# Tuning a minibinder against a Pseudomonas alpha/beta hydrolase fold

The target is an alpha/beta hydrolase fold-3 domain-containing protein from Pseudomonas, possibly just one domain of it. The site consists of two of its beta strands and the helices and loops around them.

Target sequence: MVGSAEGFEGVAGTLASGTSATAYVVDYRLTPEHPYPAAQQDVLTVYAALLASSEKASDIVLAGDSAGGHLIMAALIQARAMGLEMPGCVVLFSPWVDLTLTAESIHSKAGVDCFLTPSKLQACANAYLGEHVEAASFILDADLEGLPPLMIQVGESEILLDDAVRLARNAGSAGVETRLEVWPGMFHVWQAYSPVLSEGREALVAAADFINRVLARESR

Starting minibinder, 68 residues: MSEPLVYIIIPHGIKVVSIRYDEEEEGYILDVYEVDENDNLIFVEELEKGFSKEELKENFEKYRKYIR

Folding the sequences together gives this model.
Amino acid sequence: MVGSAEGFEGVAGTLASGTSATAYVVDYRLTPEHPYPAAQQDVLTVYAALLASSEKASDIVLAGDSAGGHLIMAALIQARAMGLEMPGCVVLFSPWVDLTLTAESIHSKAGVDCFLTPSKLQACANAYLGEHVEAASFILDADLEGLPPLMIQVGESEILLDDAVRLARNAGSAGVETRLEVWPGMFHVWQAYSPVLSEGREALVAAADFINRVLARESR
Amino acid sequence: MSEPLVYIIIPHGIKVVSIRYDEEEEGYILDVYEVDENDNLIFVEELEKGFSKEELKENFEKYRKYIR
Repeated sequence: MVGSAEGFEGVAGTLASGTSATAYVVDYRLTPEHPYPAAQQDVLTVYAALLASSEKASDIVLAGDSAGGHLIMAALIQARAMGLEMPGCVVLFSPWVDLTLTAESIHSKAGVDCFLTPSKLQACANAYLGEHVEAASFILDADLEGLPPLMIQVGESEILLDDAVRLARNAGSAGVETRLEVWPGMFHVWQAYSPVLSEGREALVAAADFINRVLARESR
Repeated sequence: MSEPLVYIIIPHGIKVVSIRYDEEEEGYILDVYEVDENDNLIFVEELEKGFSKEELKENFEKYRKYIR
């Protein structure tokens, strides 16, 4: 069910070719079989294994979409607390980082979001969190100081707009190099449509350019 | 279409590798794809099946050399 090539083909391929790199797609454990914190622990486990395999931390990039953005941020906050080195940068596509679903755009954009509804996100959040309601606001409540350069892309026409904007604000206030791109008229994770949508390919090129620029700077 | 995904990108080779946990094997499975001229994925092979979390570290070092 999960881990289908269908969901990652255009994004993974374009990122790999655009950065002359290998993209490891992490098929983390899913709800309801594996609730919080299984998924973020899987992300952390793979990242820690890559660090242990003699990869230079500043050469590693984490990228993710939607709930994957939450998992990445949570894993890196935990990695920092453990004293692990930070990756070179992070790129997030339409990140979902506030599982309380109390952001204004959750409701104000519900009429224009073609893919997500508040009720579907609520069901996902309930299945993931179970009784761990304190984890719902963890990312936006966290101190983000010391996290790597962060690029965030979000569509203007999605209920997760404010999740992305608030994450960018918090990261910037903590001194994290942060780039936020809000794409008018774009929808949830439009980058996944890059094979047939020019705005999807253009967004992935912009993400690859950000990655390449940051990594080249670090190698100097 | 929009299952949430996490990618870890490392500047060696031009490939996509799916890393998935298999409950029956109690370990991770790596599936390797080539990237064609249109950025589509072409399945190549399944590497390492059912290895433990500890073995994952060793397998990344092995795969980095393989991908070069």

Every structure and binding effect here comes from computation rather than measurement. Each candidate mutates the parent sequence, meaning the best binder design so far.

## 1. K15→T

Problem: Binder K15, in the second strand, makes a backbone hydrogen bond with target A23. What is the expected effect of K15→T?

Solution: Binding is expected to stay about the same, so the parent sequence stands. Threonine keeps that bond and adds one to target A21. Both use the backbone, which may explain why the side chain matters little.

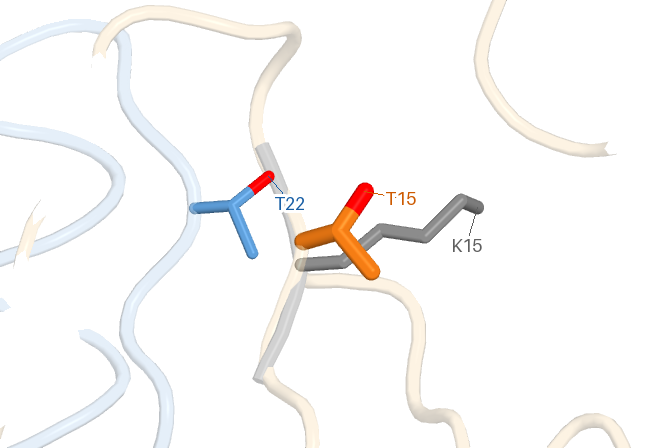
K15→T beside target T22, with the old side chain gray, the new one orange and the target blue. Dashes in these pictures mark polar contacts in a single prediction; the text goes by what most predictions agree on, which may be fewer bonds.

## 2. I9→Y

Problem: Binder I9, in the first strand, rests against target L15, A23 and V61 and pairs with V61's backbone. Is I9→Y likely to strengthen binding?

Solution: No, it is predicted to weaken it. Tyrosine keeps the pairing and reaches target A16, A21 and A63, but stops packing against V61. Its large, polar-tipped ring probably fits this nonpolar patch less well.

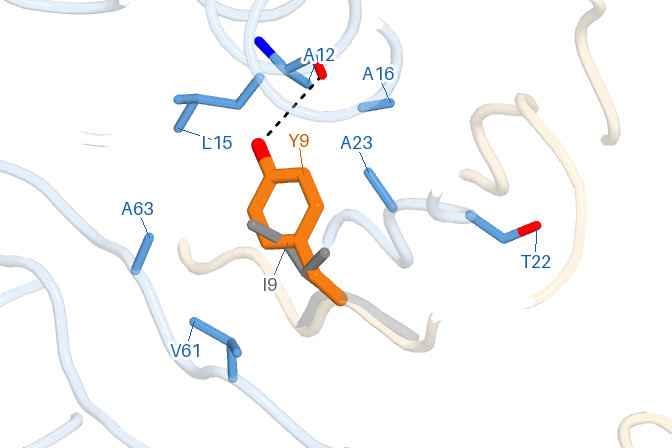
I9→Y among target L15, A16, A23, V61 and A63.

## 3. I8→Q

Problem: Binder I8 pairs with target Y24's backbone and nestles among target V26, V46, L50 and L62. Can we make I8→Q without losing binding?

Solution: No, predicted binding drops. The binder cannot be placed reliably, so its new contacts are unknown. Glutamine's amide would probably lack hydrogen-bond partners among those greasy side chains.

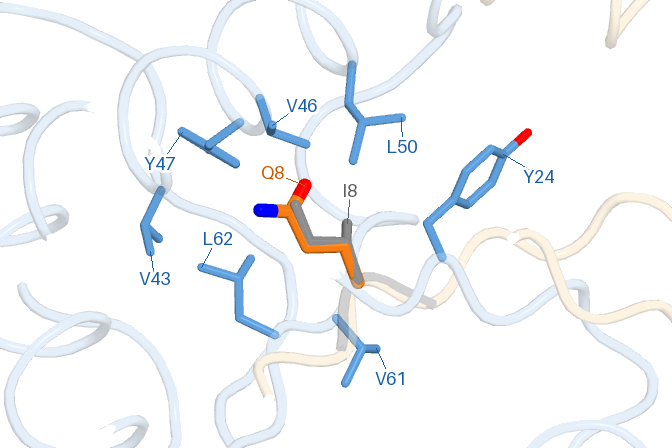
I8→Q among target Y24, V46, L50 and L62.

## 4. I9→K

Problem: Binder I9 still lies against target L15, A23 and V61. What is the net effect of I9→K?

Solution: A large loss in predicted binding. No dependable structure emerges, but the cost of burying a charge in a nonpolar patch is a plausible cause.

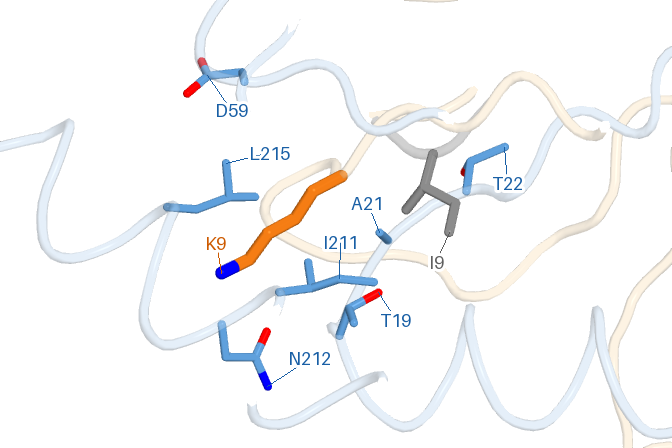
I9→K laid onto the earlier design's pose, near target T19, A21, D59 and I211.

## 5. P11→S

Problem: Binder P11, in the loop after the first strand, touches target D59. Is there any penalty from P11→S?

Solution: Yes, a binding penalty is predicted. Serine only grazes target S20, A21 and D59, and contacts along the binder's helix shift. Proline's rigid ring may help hold this turn in shape.

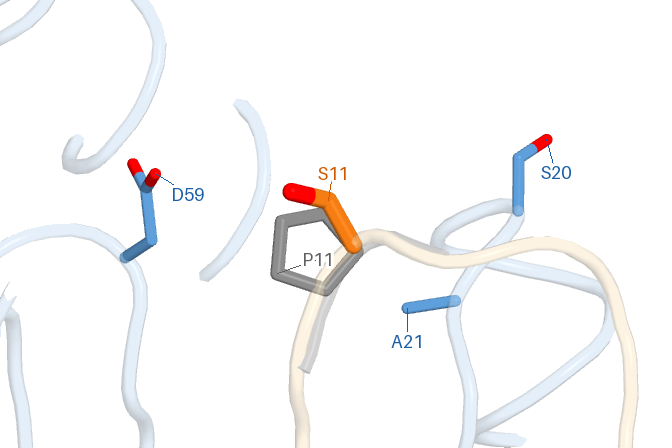
P11→S near target S20, A21 and D59.

## 6. L5→R and I19→R

Problem: Binder L5, in the first strand, touches target G7 and F8 and hydrogen-bonds to D65. Binder I19, in the second, touches target Y24 and V46 and pairs with V25 and D27. Could L5→R with I19→R weaken the interaction?

Solution: Yes, it is expected to weaken greatly, and the modelled arrangement is uncertain. Long, charged side chains probably suit these hydrophobic contacts poorly, though neither mutation is tested alone.

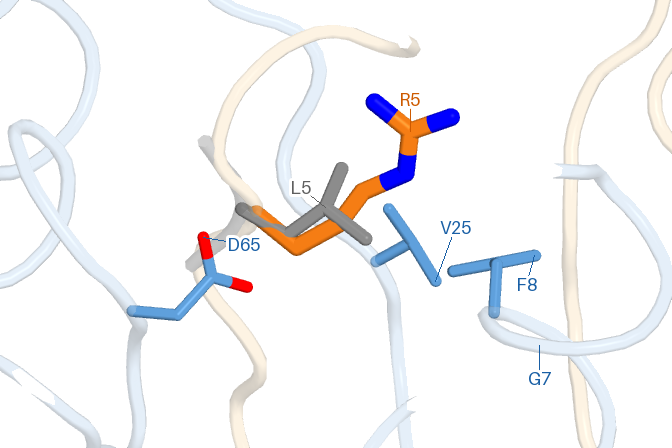
L5→R near target G7, F8, V25 and D65.

## 7. I9→Y and Y28→S

Problem: Binder I9 contacts target L15, A23 and V61, while binder Y28, in the third strand, brushes target D42 and T45. What should we expect from I9→Y with Y28→S?

Solution: Much weaker predicted binding, with no trustworthy placement. The drop exceeds that from I9→Y alone, suggesting that binder Y28 contributes something, perhaps support for the binder's fold.

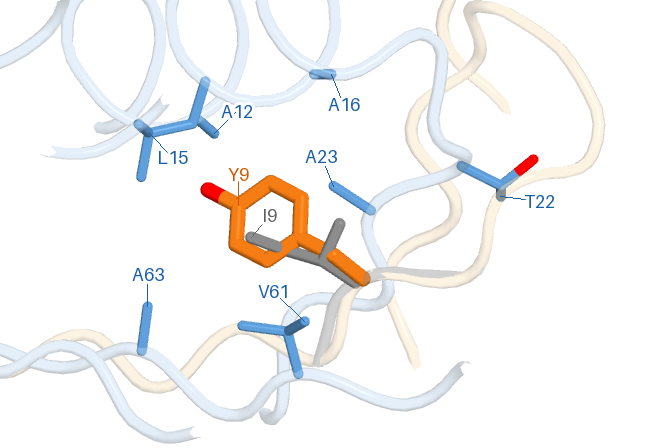
I9→Y with target A12, L15, A23 and V61.

## 8. M1→R, I9→K and L41→D

Problem: Binder M1 has no stable target contact, I9 occupies the patch around target L15, and binder L41, in the fourth strand, touches target F8 and E9. Are M1→R, I9→K and L41→D likely to strengthen binding?

Solution: No, computed binding falls sharply, leaving the new contacts unresolved. I9→K is very damaging alone and could account for the result.

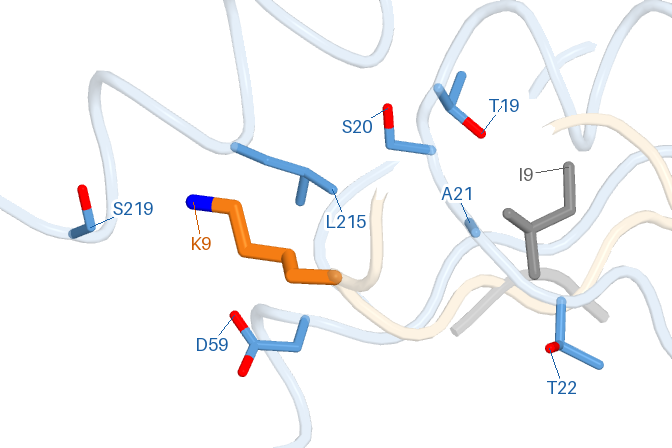
I9→K superimposed on the earlier design's pose, near target T19, S20, A21 and D59.

## 9. G13→M, S18→I and E23→Y

Problem: Binder loop residue G13 bonds to the backbones of target A21 and T22. Binder S18, in the second strand, skims target F8 and V25, and binder E23, in the following loop, hydrogen-bonds to target H34. Can we make G13→M, S18→I and E23→Y without losing binding?

Solution: No, binding is expected to drop. The structure is too uncertain to show why, although the turn may need glycine's flexibility.

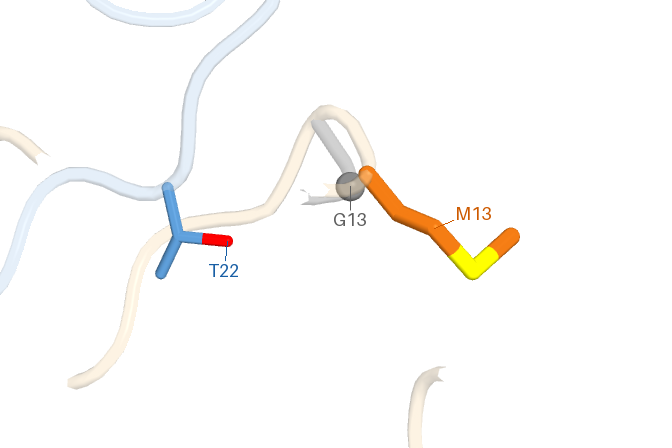
G13→M beside target T22.

## 10. I9→L, I14→T and K53→L

Problem: Binder I9 meets target L15, A23 and V61, and binder loop residue I14 meets target A16, S17 and S20. On the binder's helix, K53 touches target T45 and sits near the similarly charged target R29. What is the net effect of I9→L, I14→T and K53→L?

Solution: A large predicted gain, making this the new parent sequence. L9 keeps isoleucine's contacts, T14 retains target A16 and S17, and L53 rests against target D42. Relieving charge repulsion while keeping position 9 aliphatic may explain the gain, but no mutation can be credited individually.

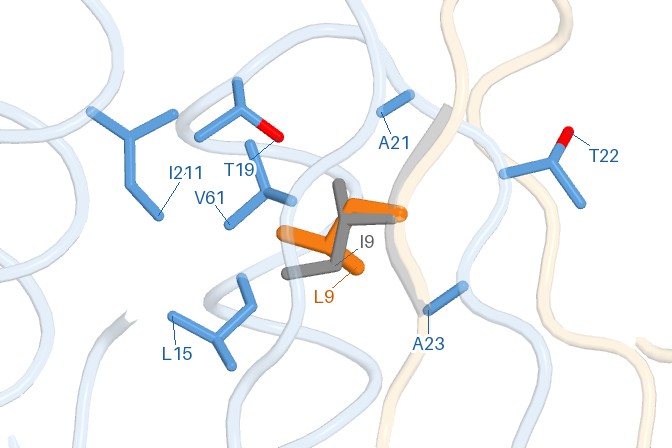
I9→L among target L15, A21, A23 and V61.

## 11. I10→V

Problem: Binder I10 ends the first strand, pairing with target T22 and touching target Y24, L50, E55 and I60. Any penalty from I10→V?

Solution: None; predicted binding improves, and the mutation joins the parent sequence. Valine gives up only target I60. New hydrogen bonds link the backbones of binder T14 and K15 to target A21, and that of binder Y21 to target D27. The smaller side chain may let the strands settle together.

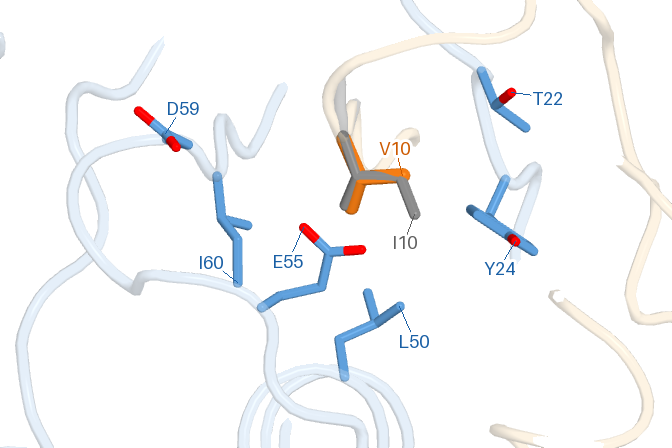
I10→V near target Y24, L50, E55 and I60.

## 12. L5→H, Y7→G and D39→G

Problem: Binder L5 touches target F8, and binder Y7, on the same strand, covers target V11, A12, V25 and A63. Binder D39, in the fourth strand, hydrogen-bonds to target T14 and S17 and forms a salt bridge with target R201. Could L5→H, Y7→G and D39→G weaken the interaction?

Solution: Yes, modelled binding weakens. Strand pairing survives, but H5 leaves target F8, G7 loses the ring's packing, and G39 loses the hydrogen bonds and salt bridge. Backbone pairing apparently cannot make up for these combined losses.

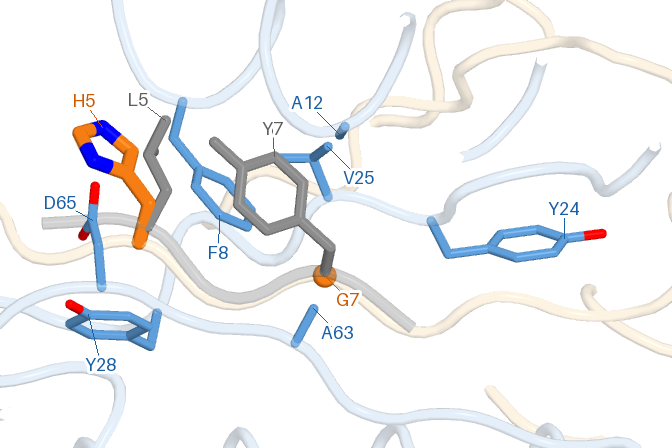
L5→H and Y7→G near target F8, A12, V25, A63 and D65.

## 13. Y7→F, K15→Q and Y33→F

Problem: Binder Y7 lies against target V11, A12, V25 and A63, and binder K15 pairs with target A21 and A23. Binder Y33, in the third strand, just reaches target M1. What is the expected effect of Y7→F, K15→Q and Y33→F?

Solution: Binding is expected to diminish. F7 keeps its packing and adds target L15, Q15 trades the bond to target A21 for one to T22, and F33 makes no lasting contact. A few contacts elsewhere come and go, but none clearly explains the decline.

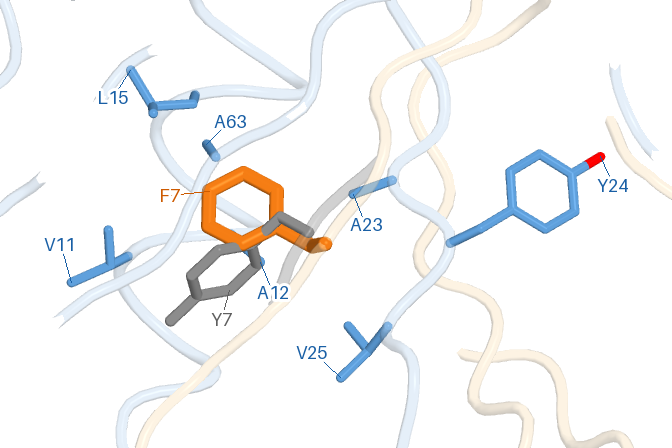
Y7→F among target V11, A12, L15, V25 and A63.

## 14. Y66→E

Problem: Binder Y66, late in the helix, has no consistent contact with the target. Is Y66→E likely to strengthen binding?

Solution: No, it is predicted to be roughly neutral, and it is not kept. Glutamate also stays off the target, which probably explains the lack of effect.

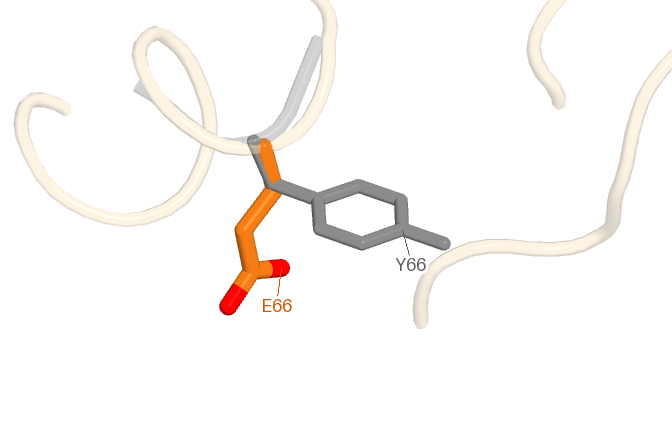
Y66→E, with no target residue close enough to draw.

## 15. V6→D, L9→F and L53→K

Problem: Binder V6, in the first strand, sits among target V26, Y28, V43, G68 and I72. Binder L9 touches target L15, A23 and V61, and binder L53 touches target D42 and T45. Can we make V6→D, L9→F and L53→K without losing binding?

Solution: No, predicted binding drops steeply. D6 hydrogen-bonds to target Y28 but loses packing against V26 and V43. F9 adds target A21, and K53 forms a salt bridge with target D42. Burying aspartate plausibly outweighs these additions, though the other mutations may share the blame.

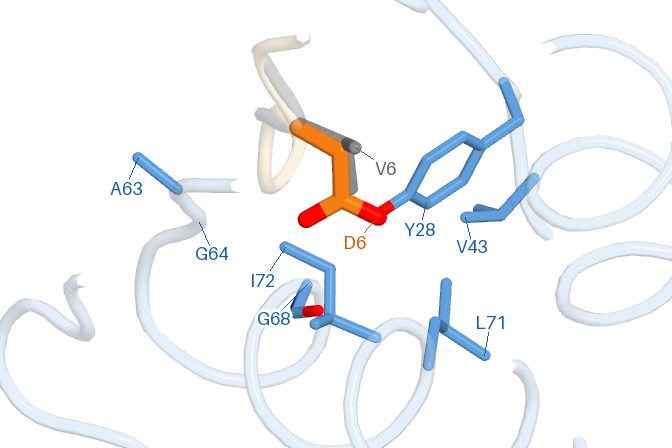
V6→D among target Y28, V43, G68 and I72.

## 16. V32→L and K65→E

Problem: Neither binder V32, in the third strand, nor binder K65, in the helix, steadily touches the target. What is the net effect of V32→L with K65→E?

Solution: A net gain in predicted binding, and both are kept. Neither new residue engages the target, so direct contacts do not explain it. An effect on the binder's own packing or charge is possible.

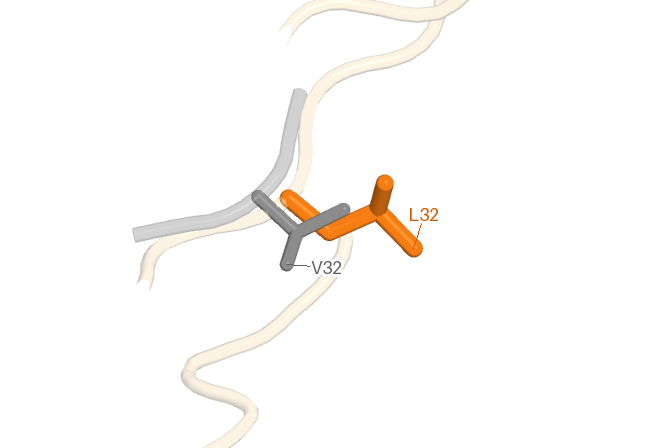
V32→L, with no target residue near enough to show.

## What this target wants

The best design carries I9→L, I10→V, I14→T, V32→L, K53→L and K65→E, and is predicted to bind far better than the start.

Final sequence: MSEPLVYILVPHGTKVVSIRYDEEEEGYILDLYEVDENDNLIFVEELEKGFSLEELKENFEKYREYIR

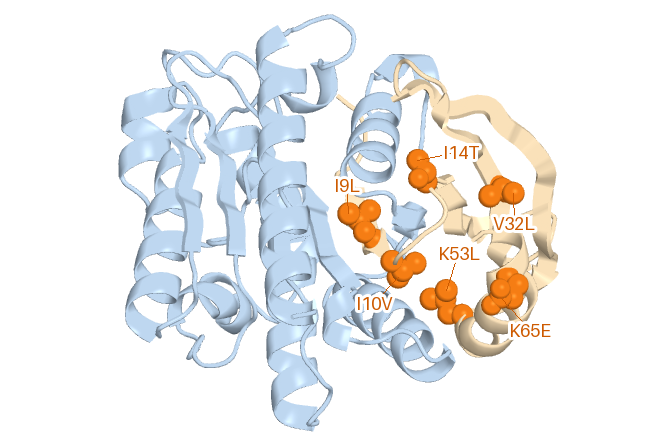
The final complex, with the target pale blue, the binder pale orange and side chains that differ from the start as orange spheres.

The predictions favor a binder that joins the target's beta sheet. Binder positions 5 to 10 pair with target T22, Y24 and V26 on one side and V61, A63 and D65 on the other. Binder positions 15, 17 and 19 add further backbone bonds.

Along the first strand, the favored side chains are largely hydrophobic: aliphatic at 5, 6, 8 and 9, tyrosine at 7, and valine over isoleucine at 10. Proline is preferred to serine at 11. The best design also keeps G13 in the turn, D39 facing target T14, S17 and R201, and a nonpolar helix face of L53, L56 and F60, although none of these is tested alone.

The predictions argue against glutamine at 8 and against lysine or tyrosine at 9. Combined mutations also caution against placing charges at 5, 6 or 19, or stripping the side chains from 7 and 39.